User: The surface in question is a patch of helix, strand and loop on an ABM domain-containing protein from Rhodospirillales, covered by a 78-residue minibinder.

Target: MWQNSFKGKKMFSSVIEMEFKAGMMAKALEIAEQMRPEFADLGCNQFLMINKGNDEALVLAIYESEEKQQAALPKAQELLGRLKEIYASMPERQGGNVIINEVY

Starting binder: NQEYRDAVRAFERFLRRLRNLSDAEMFIEGNRVIREHIDVLEYGNLTEEQKEILERLLDELFDILFKRFFSPPGERQQ

A model of the two together, with the target as the first chain:
């Protein structure tokens, strides 16, 4: 039986939209693969990096609480900064409460 | 090189306006200058010195925006 996702906890997300210079998605993945051991230092429960096509990516990170998401900001800034040379624009980071969280 | 001078002027204008721009305006204006610099760096006919200068300005532009939008709560004004 799946436990209710609201059982005493309020999960919180970071959604990061990223745009890379033309043709740089492969380089972005290469850098992200080198960073994989450090994603745990964010303190998130789940980390997804999604290829949207057209040299765009979306990162979704799920945290146990808003406090943990906020505490991740210095490390998140450091990791995002490692991609600085290949960005076509400033990454856009947004937070939000997770209101539906189903795993099948 | 007019494209080079225009890009440098866009950066200088952005710096002069920083204190007067809202977060939304700074994000939009900052990205506009970023895109202009990237276009000039990629397609412009630059000397090596001009390229080096624009690369440094672009790095500073990203640093400014990272500090504004990725700072911990309560530290944004630094």
């Amino acid at each position: 039986m799946w436990q209710n996702s609201f059982k005493g906890k309020k999960m919180f997300s970071s959604v990061i939209e990223m745009e890379f210079k033309a043709g740089m998605m492969a380089k972005a993945l290469e850098i992200a693969e080198q960073m994989r051991p450090e994603f745990a230092d964010l303190g998130c429960n789940q980390f997804l990096m999604i290829n949207k096509g057209n040299d765009e990516a979306l990162v979704l990170a799920i945290y146990e609480s808003e406090e943990k998401q906020q505490a991740a900001l210095p490390k998140a800034q450091e990791l995002l900064g490692r991609l600085k040379e290949i960005y076509a624009s400033m990454p856009e980071r947004q937070g939000g409460n997770v209101i539906i969280n189903e795993v099948y | 090189n007019q494209e080079y001078r225009d890009a440098v002027r866009a950066f200088e204008r952005f710096l002069r306006r920083l204190r007067n721009l809202s977060d939304a305006e700074m994000f939009i204006e900052g990205n506009r200058v970023i895109r202009e610099h990237i276009d000039v760096l990629e397609y412009g006919n630059l000397t090596e010195e001009q390229k080096e200068i624009l690369e440094r300005l672009l790095d500073e532009l990203f640093d400014i925006l990272f500090k504004r939008f990725f700072s911990p709560p309560g530290e944004r004004q630094q």

How do they meet?

Reply: Every structure and outcome here comes from computation, and nothing has been measured. The binder's Phe27, Phe62, Leu65, Phe66 and Phe70 gather around target Met90, whose backbone makes a hydrogen bond with binder Asn31. Binder Arg35 forms a salt bridge with target Glu19, while binder Asp59 and Asp63 pair with target Lys84.

User: Each round makes substitutions in the incumbent, the best binder so far. What comes of Asn31 to Asp, Phe62 to Thr, Phe66 to Tyr and Phe70 to Leu?

Reply: Computed binding goes down sharply, and no reliable bound arrangement emerges. All three phenylalanines lie against target Met90 in the starting design. Removing two rings and adding a hydroxyl to the third probably disrupts that nonpolar cluster, though the new charge at binder position 31 may also contribute.

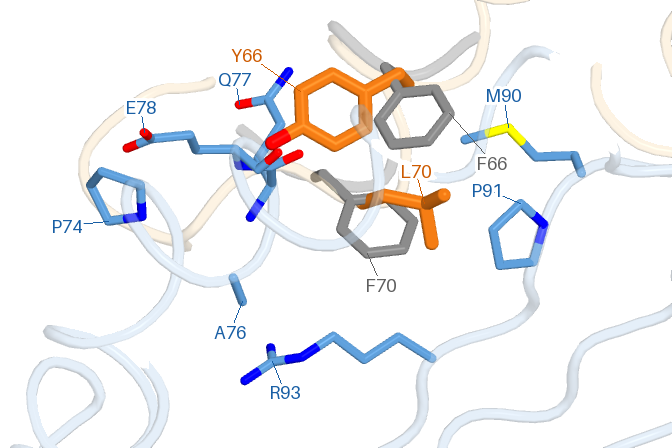
Phe70 to Leu and Phe66 to Tyr are overlaid on the earlier pose, with old side chains gray, new ones orange, and target residues including Gln77, Met90 and Arg93 blue. Dashes in these pictures mark polar contacts in a single prediction; only those that persist from model to model count as bonds in the text.

User: What about Phe27 to Ala, Asp59 to His and Phe62 to Tyr?

Reply: The calculation strongly disfavors them, leaving the binder's placement uncertain. Alanine offers target Met90 much less surface, histidine lacks the negative charge that pairs with target Lys84, and tyrosine brings a polar group into a packed site. Any of these could be responsible.

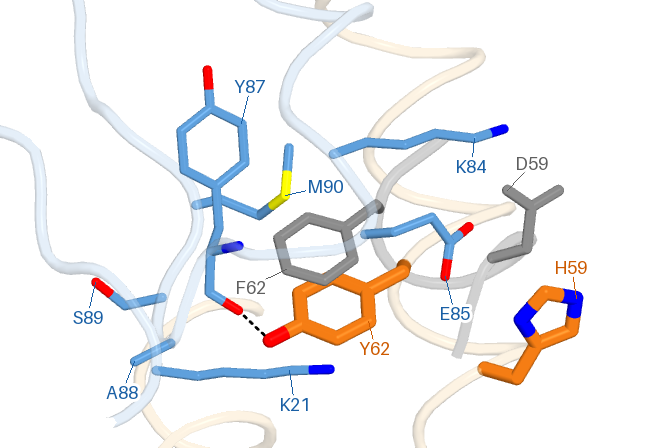
Phe62 to Tyr and Asp59 to His appear with target Lys84, Glu85, Tyr87 and Met90.

User: And Arg35 to Tyr, Asp59 to Trp, Leu65 to Ala and Pro72 to Tyr?

Reply: This set is predicted to destabilize the complex greatly, with no dependable pose. The likely costs are the salt bridges to target Glu19 and Lys84, which neutral aromatics cannot form, and the leucine's packing against target Met90.

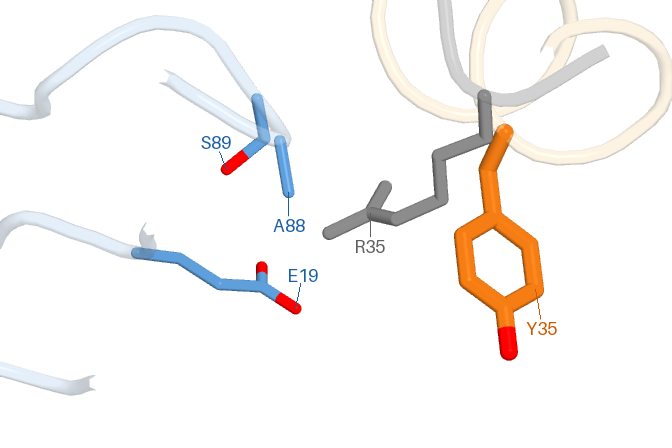
Arg35 to Tyr is overlaid on the earlier pose beside target Glu19, Ala88 and Ser89.

User: What does Pro73 to Glu do alone?

Reply: It is computed to be favorable, and the variant becomes the incumbent. Neither residue keeps a lasting contact with the target from this loop after helix 3, so contacts do not explain the gain. Replacing proline may let the backbone settle differently.

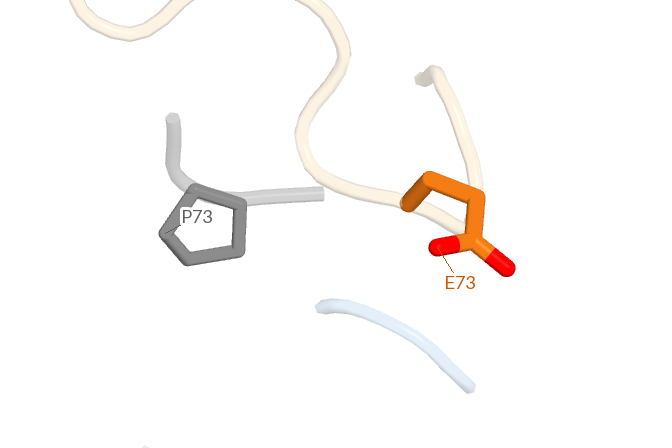
Pro73 to Glu is shown with the old binder laid onto the new pose.

User: How about Arg17 to Glu, Leu21 to Met, Phe27 to Met and Ser71 to Thr?

Reply: Together they are predicted to improve binding, and all four carry forward. On helix 2, binder Met27 takes over the ring's contact with target Met90, suggesting that a flexible nonpolar chain suffices there. Binder Thr71 only grazes target Gln77, like the serine, and the other two sites are off the interface. Binder Ile38 gains packing against target Lys21 while binder Asn31 loses packing against target Met90. No single substitution can be credited.

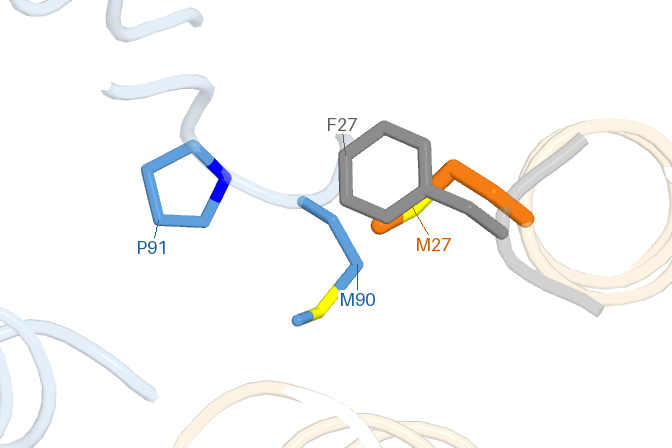
Phe27 to Met appears beside target Met90 and Pro91.

User: What follows from Ile34 to Thr, Arg35 to Lys and Phe70 to Tyr?

Reply: They are computed to be highly unfavorable, and the binder has no convincing placement. Lysine keeps the charge but may not reproduce arginine's reach toward target Glu19. Tyrosine adds a hydroxyl where binder Phe70 meets target Leu80, Met90 and Pro91, and threonine makes the edge near target Ala88 more polar. These possible costs cannot be separated.

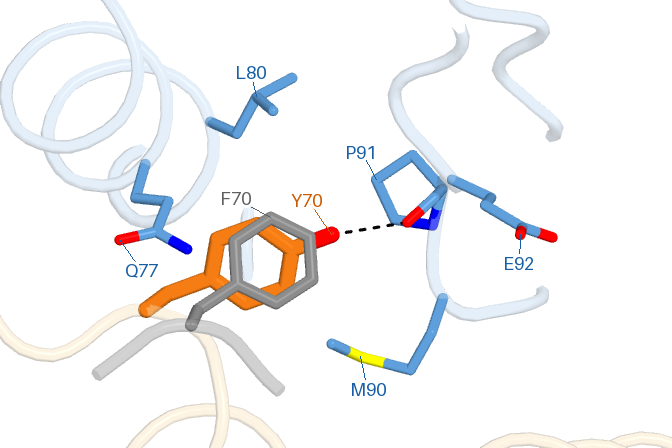
Phe70 to Tyr is shown with target Gln77, Leu80, Met90 and Pro91.

User: And Ser22 to Asp, Leu57 to Gln and Lys67 to Ala?

Reply: Computed binding goes up, giving a new incumbent. Of the three, only Ala67 on helix 3 reaches the target, brushing its Gln77. Binder Phe70 meanwhile trades target Pro91 for target Leu73 and Arg93. Trimming the lysine may help that nearby ring resettle, though the round does not isolate it.

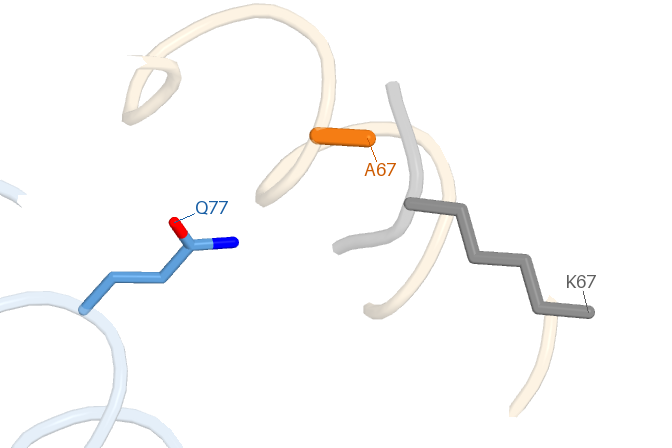
Lys67 to Ala appears next to target Gln77.

User: What about Asn45 to Pro, Lys51 to Arg and Glu52 to Ala?

Reply: The trio is predicted to impair binding and is dropped. These sites, in helix 3 and the loop before it, have no persistent target contact in either design, so the interface offers no explanation.

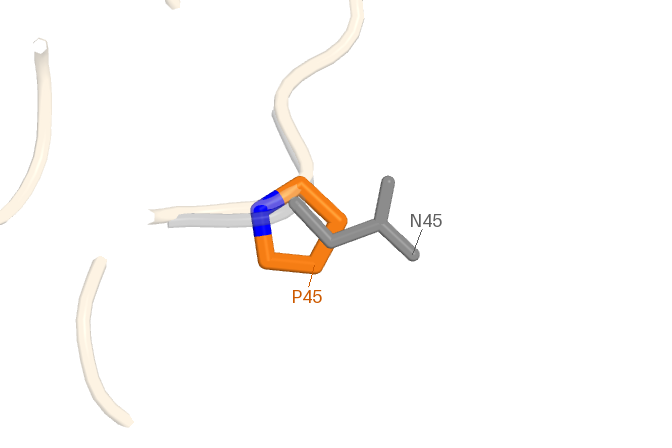
Asn45 to Pro is shown in its binder loop.

User: How do Asn1 to Ser, Leu15 to Ile and Ile53 to Glu fare?

Reply: They are disfavored by the calculation, so the incumbent stands. None engages the target before or after. Altering nonpolar residues in helices 1 and 3 might disturb the binder's own packing, but that is conjecture.

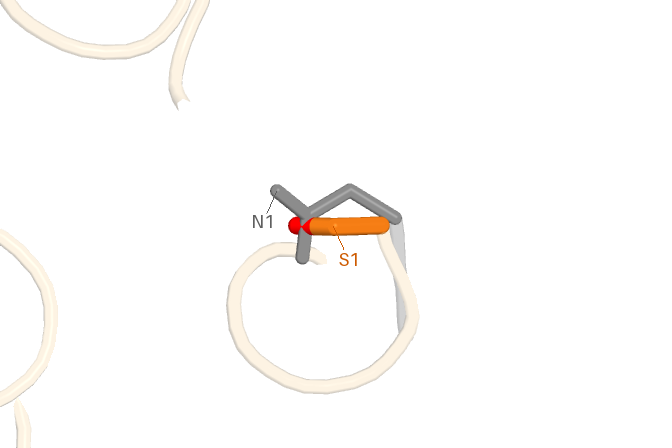
Asn1 to Ser is shown with the old binder laid onto the new pose.

User: What happens with Glu36 to Leu, Glu60 to Arg and Phe66 to Ile?

Reply: The combination is predicted to stabilize the complex, and all three join the incumbent. Leu36 and Arg60 make no steady contact. On helix 3, Ile66 keeps target Gln77, Leu80 and Met90 but gives up the ring's contacts with target Gly81, Tyr87 and Pro91. Binder Ile34 now rests against target Ser89 and Met90, binder Asn31 loses its packing on that serine, and binder Phe69 gains a backbone hydrogen bond to target Arg93. A smaller side chain may let its neighbors seat more closely, although the other substitutions could matter too.

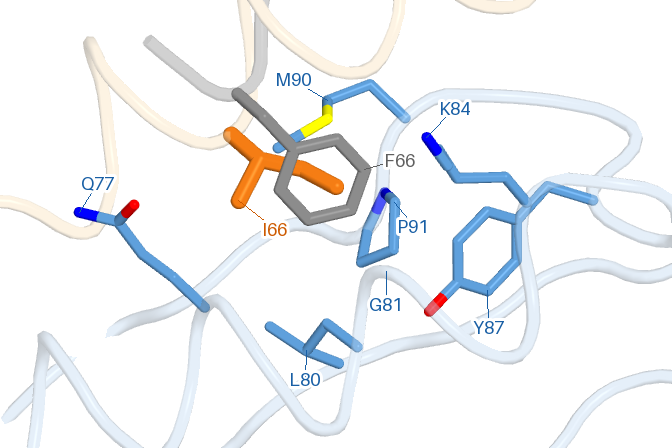
Phe66 to Ile appears among target Gln77, Leu80, Gly81, Tyr87, Met90 and Pro91.

User: And Gln2 to Arg?

Reply: Computed binding is essentially unchanged, so Gln2 stays. Neither side chain holds onto the target from the start of helix 1. Binder Ile66 loses touch with target Leu80, at no evident cost.

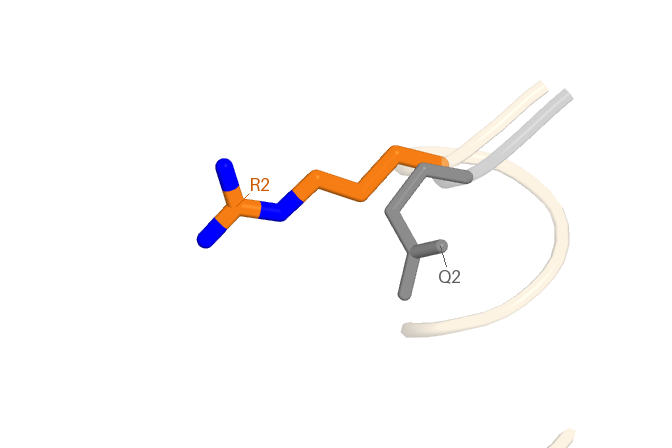
Gln2 to Arg is shown on binder helix 1.

User: What about the binder's own Gln77 to Pro?

Reply: It is computed to be neutral and is not kept. This tail position is off the interface either way. Binder Arg76 comes near the like-charged target Arg93, and binder Phe69 loses its hydrogen bond to that residue, apparently with little net effect.

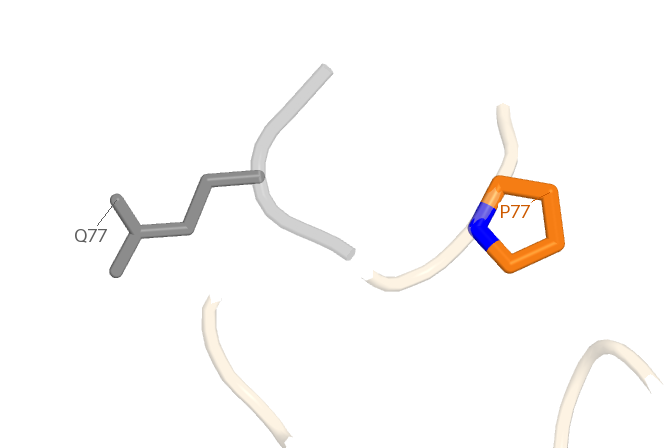
Binder Gln77 to Pro is shown with the old binder laid onto the new pose.

User: How about Ala10 to Gly, Glu25 to Ala and Gly44 to Ser?

Reply: Predicted binding stays about level, and the incumbent remains. These positions in helix 1, helix 2 and a loop have no regular target partner in either version, which fits their tolerance.

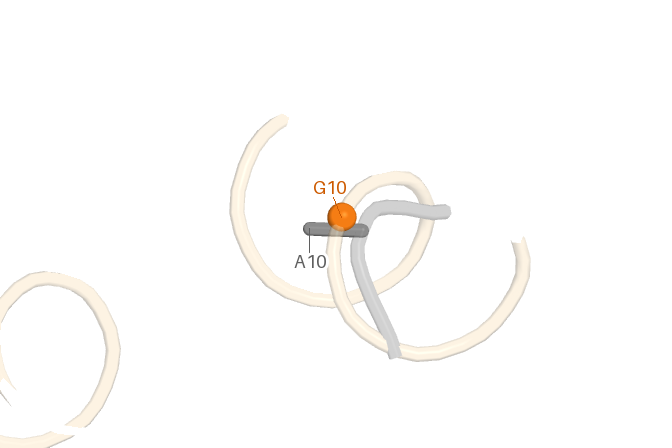
Ala10 to Gly is shown on binder helix 1.

User: What comes of Phe62 to Asn, Asp63 to Glu and Phe69 to Tyr?

Reply: They are predicted to impair binding severely, with no trustworthy pose. Binder Phe62 lies against target Lys84, Tyr87, Ser89 and Met90, a space that small, polar asparagine probably fills poorly. The other substitutions are chemically milder but could disturb the links to target Lys84 and Arg93.

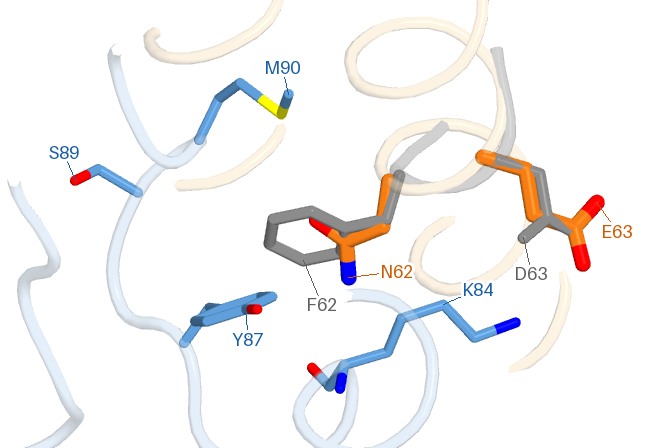
Phe62 to Asn and Asp63 to Glu are overlaid on the earlier pose with target Lys84, Tyr87, Ser89 and Met90.

User: And Ile34 to Ala, Ile38 to Lys, Asp59 to Leu and Ala67 to Met?

Reply: Computed binding falls steeply, and the binder cannot be placed with confidence. Alanine would cover less of target Ser89 and Met90, lysine would put a positive charge where isoleucine meets target Lys21, and leucine cannot form the salt bridge to target Lys84. The penalties may add up.

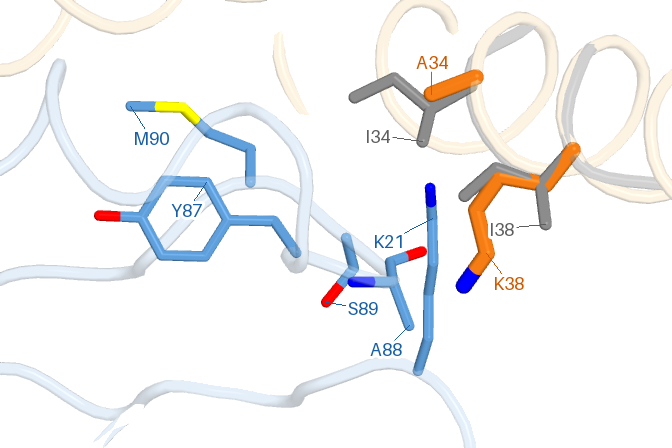
Ile38 to Lys and Ile34 to Ala are overlaid on the earlier pose near target Lys21, Ala88, Ser89 and Met90.

User: What about Arg35 to Ala, Ile66 to Val and Pro72 to Ala?

Reply: This round is heavily disfavored by the calculation and yields no clear pose. Each side chain shrinks. That removes the charge facing target Glu19 and probably thins the packing on target Leu80 and Met90, as well as on target Gln70, Leu73 and Pro74, where the incumbent's Pro72 rests.

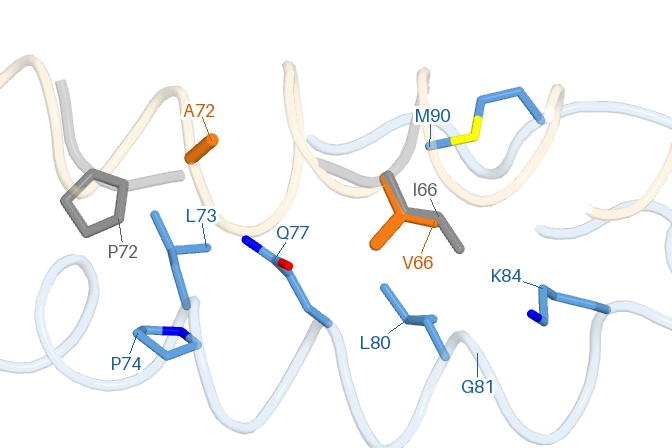
Ile66 to Val and Pro72 to Ala are overlaid on the earlier pose with target Leu73, Pro74, Gln77, Leu80 and Met90.

User: What does Phe70 to Trp do alone?

Reply: It is predicted to destabilize the complex greatly. The larger ring keeps target Gln77, Leu80 and Met90 and adds target Pro91, but loses target Ile16, Leu73 and Arg93, along with a backbone hydrogen bond to target Gln77. Binder Ile34 and Ile66 also lose packing, which suggests that tryptophan is too bulky to seat as phenylalanine does and shifts the surrounding interface.

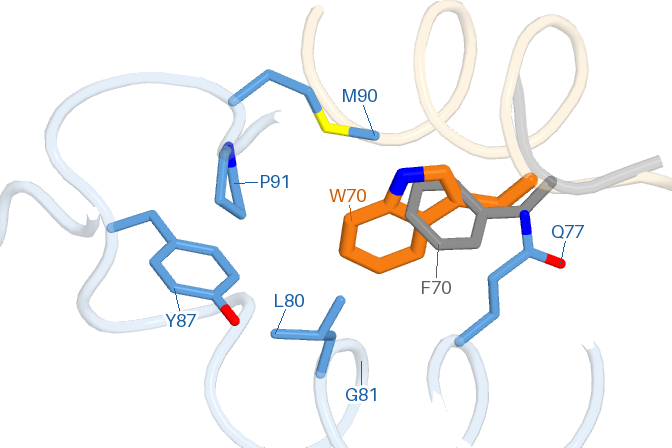
Phe70 to Trp appears with target Gln77, Leu80, Met90 and Pro91, the old binder laid onto the new pose.

User: And Phe62 to Tyr alone?

Reply: It is computed to be strongly unfavorable, leaving no reliable pose. The only addition is a hydroxyl, so the site formed by target Lys84, Tyr87, Ser89 and Met90 probably lacks either room or a hydrogen-bond partner for it. This substitution could be enough to account for the second round's result.

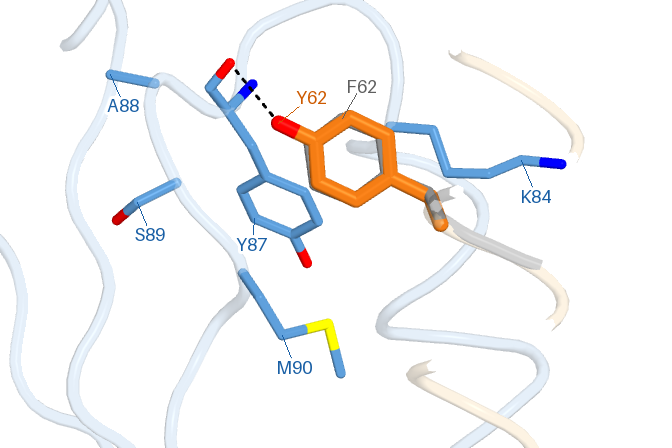
Phe62 to Tyr is shown among target Lys84, Tyr87, Ala88, Ser89 and Met90.

User: How do Arg35 to Leu, Ile66 to Thr and Ala67 to Leu fare?

Reply: Computed binding goes down by a wide margin, and the bound arrangement is uncertain. Binder Leu35 cannot pair with target Glu19, threonine brings polarity toward target Leu80 and Met90, and binder Leu67 may crowd target Gln77. Their separate shares are unknown.

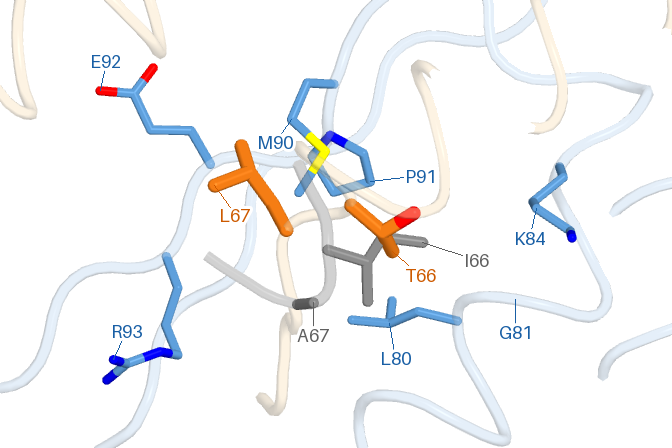
Ile66 to Thr and Ala67 to Leu are overlaid on the earlier pose near target Leu80, Gly81, Met90 and Pro91.

User: Which design comes out best overall?

Reply: The incumbent from the tenth round does, with a confidently modelled interface and far better predicted binding than the start. It carries Arg17 to Glu, Leu21 to Met, Ser22 to Asp, Phe27 to Met, Glu36 to Leu, Leu57 to Gln, Glu60 to Arg, Phe66 to Ile, Lys67 to Ala, Ser71 to Thr and Pro73 to Glu.

Final binder: NQEYRDAVRAFERFLRELRNMDDAEMMIEGNRVIRLHIDVLEYGNLTEEQKEILERQLDRLFDILIARFFTPEGERQQ

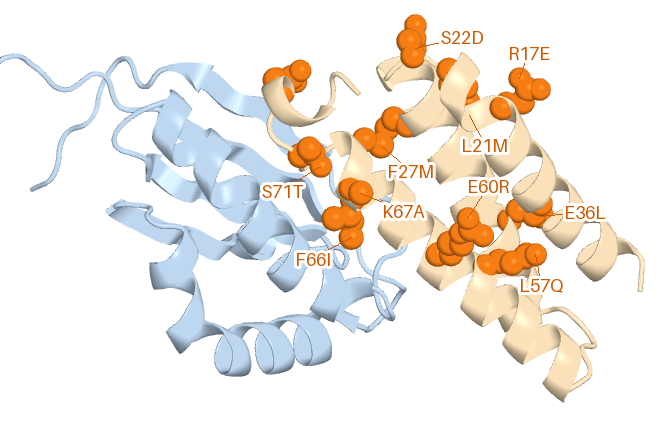
The whole final complex shows the target in pale blue and the binder in pale orange, with side chains that differ from the start as orange spheres.

User: So what does this target want from a binder?

Reply: The predictions favor a closely fitted nonpolar cluster around target Met90. The clearest preferences are for phenylalanine at binder positions 62 and 70, since tyrosine at the first or tryptophan at the second is very costly by itself. Binder Met27, Ile34, Leu65 and Ile66 complete the cluster with medium-sized nonpolar chains, while binder Ile38 and Pro72 cover its flanks.

Around that core, the favored design pairs binder Arg35 with target Glu19, and binder Asp59 and Asp63 with target Lys84. Hydrogen bonds link binder Asn31 to the backbone of target Met90, and the stretch from binder Phe69 to Glu73 to target Arg93, Gln77 and Gln70. Every round replacing one of those three salt-bridging residues fares far worse, though always with other substitutions present. The same caution applies to tyrosine, valine and threonine at binder position 66. On balance, the predictions favor keeping the charge pairs and both phenylalanines, and avoiding extra bulk or polar groups in the central cluster.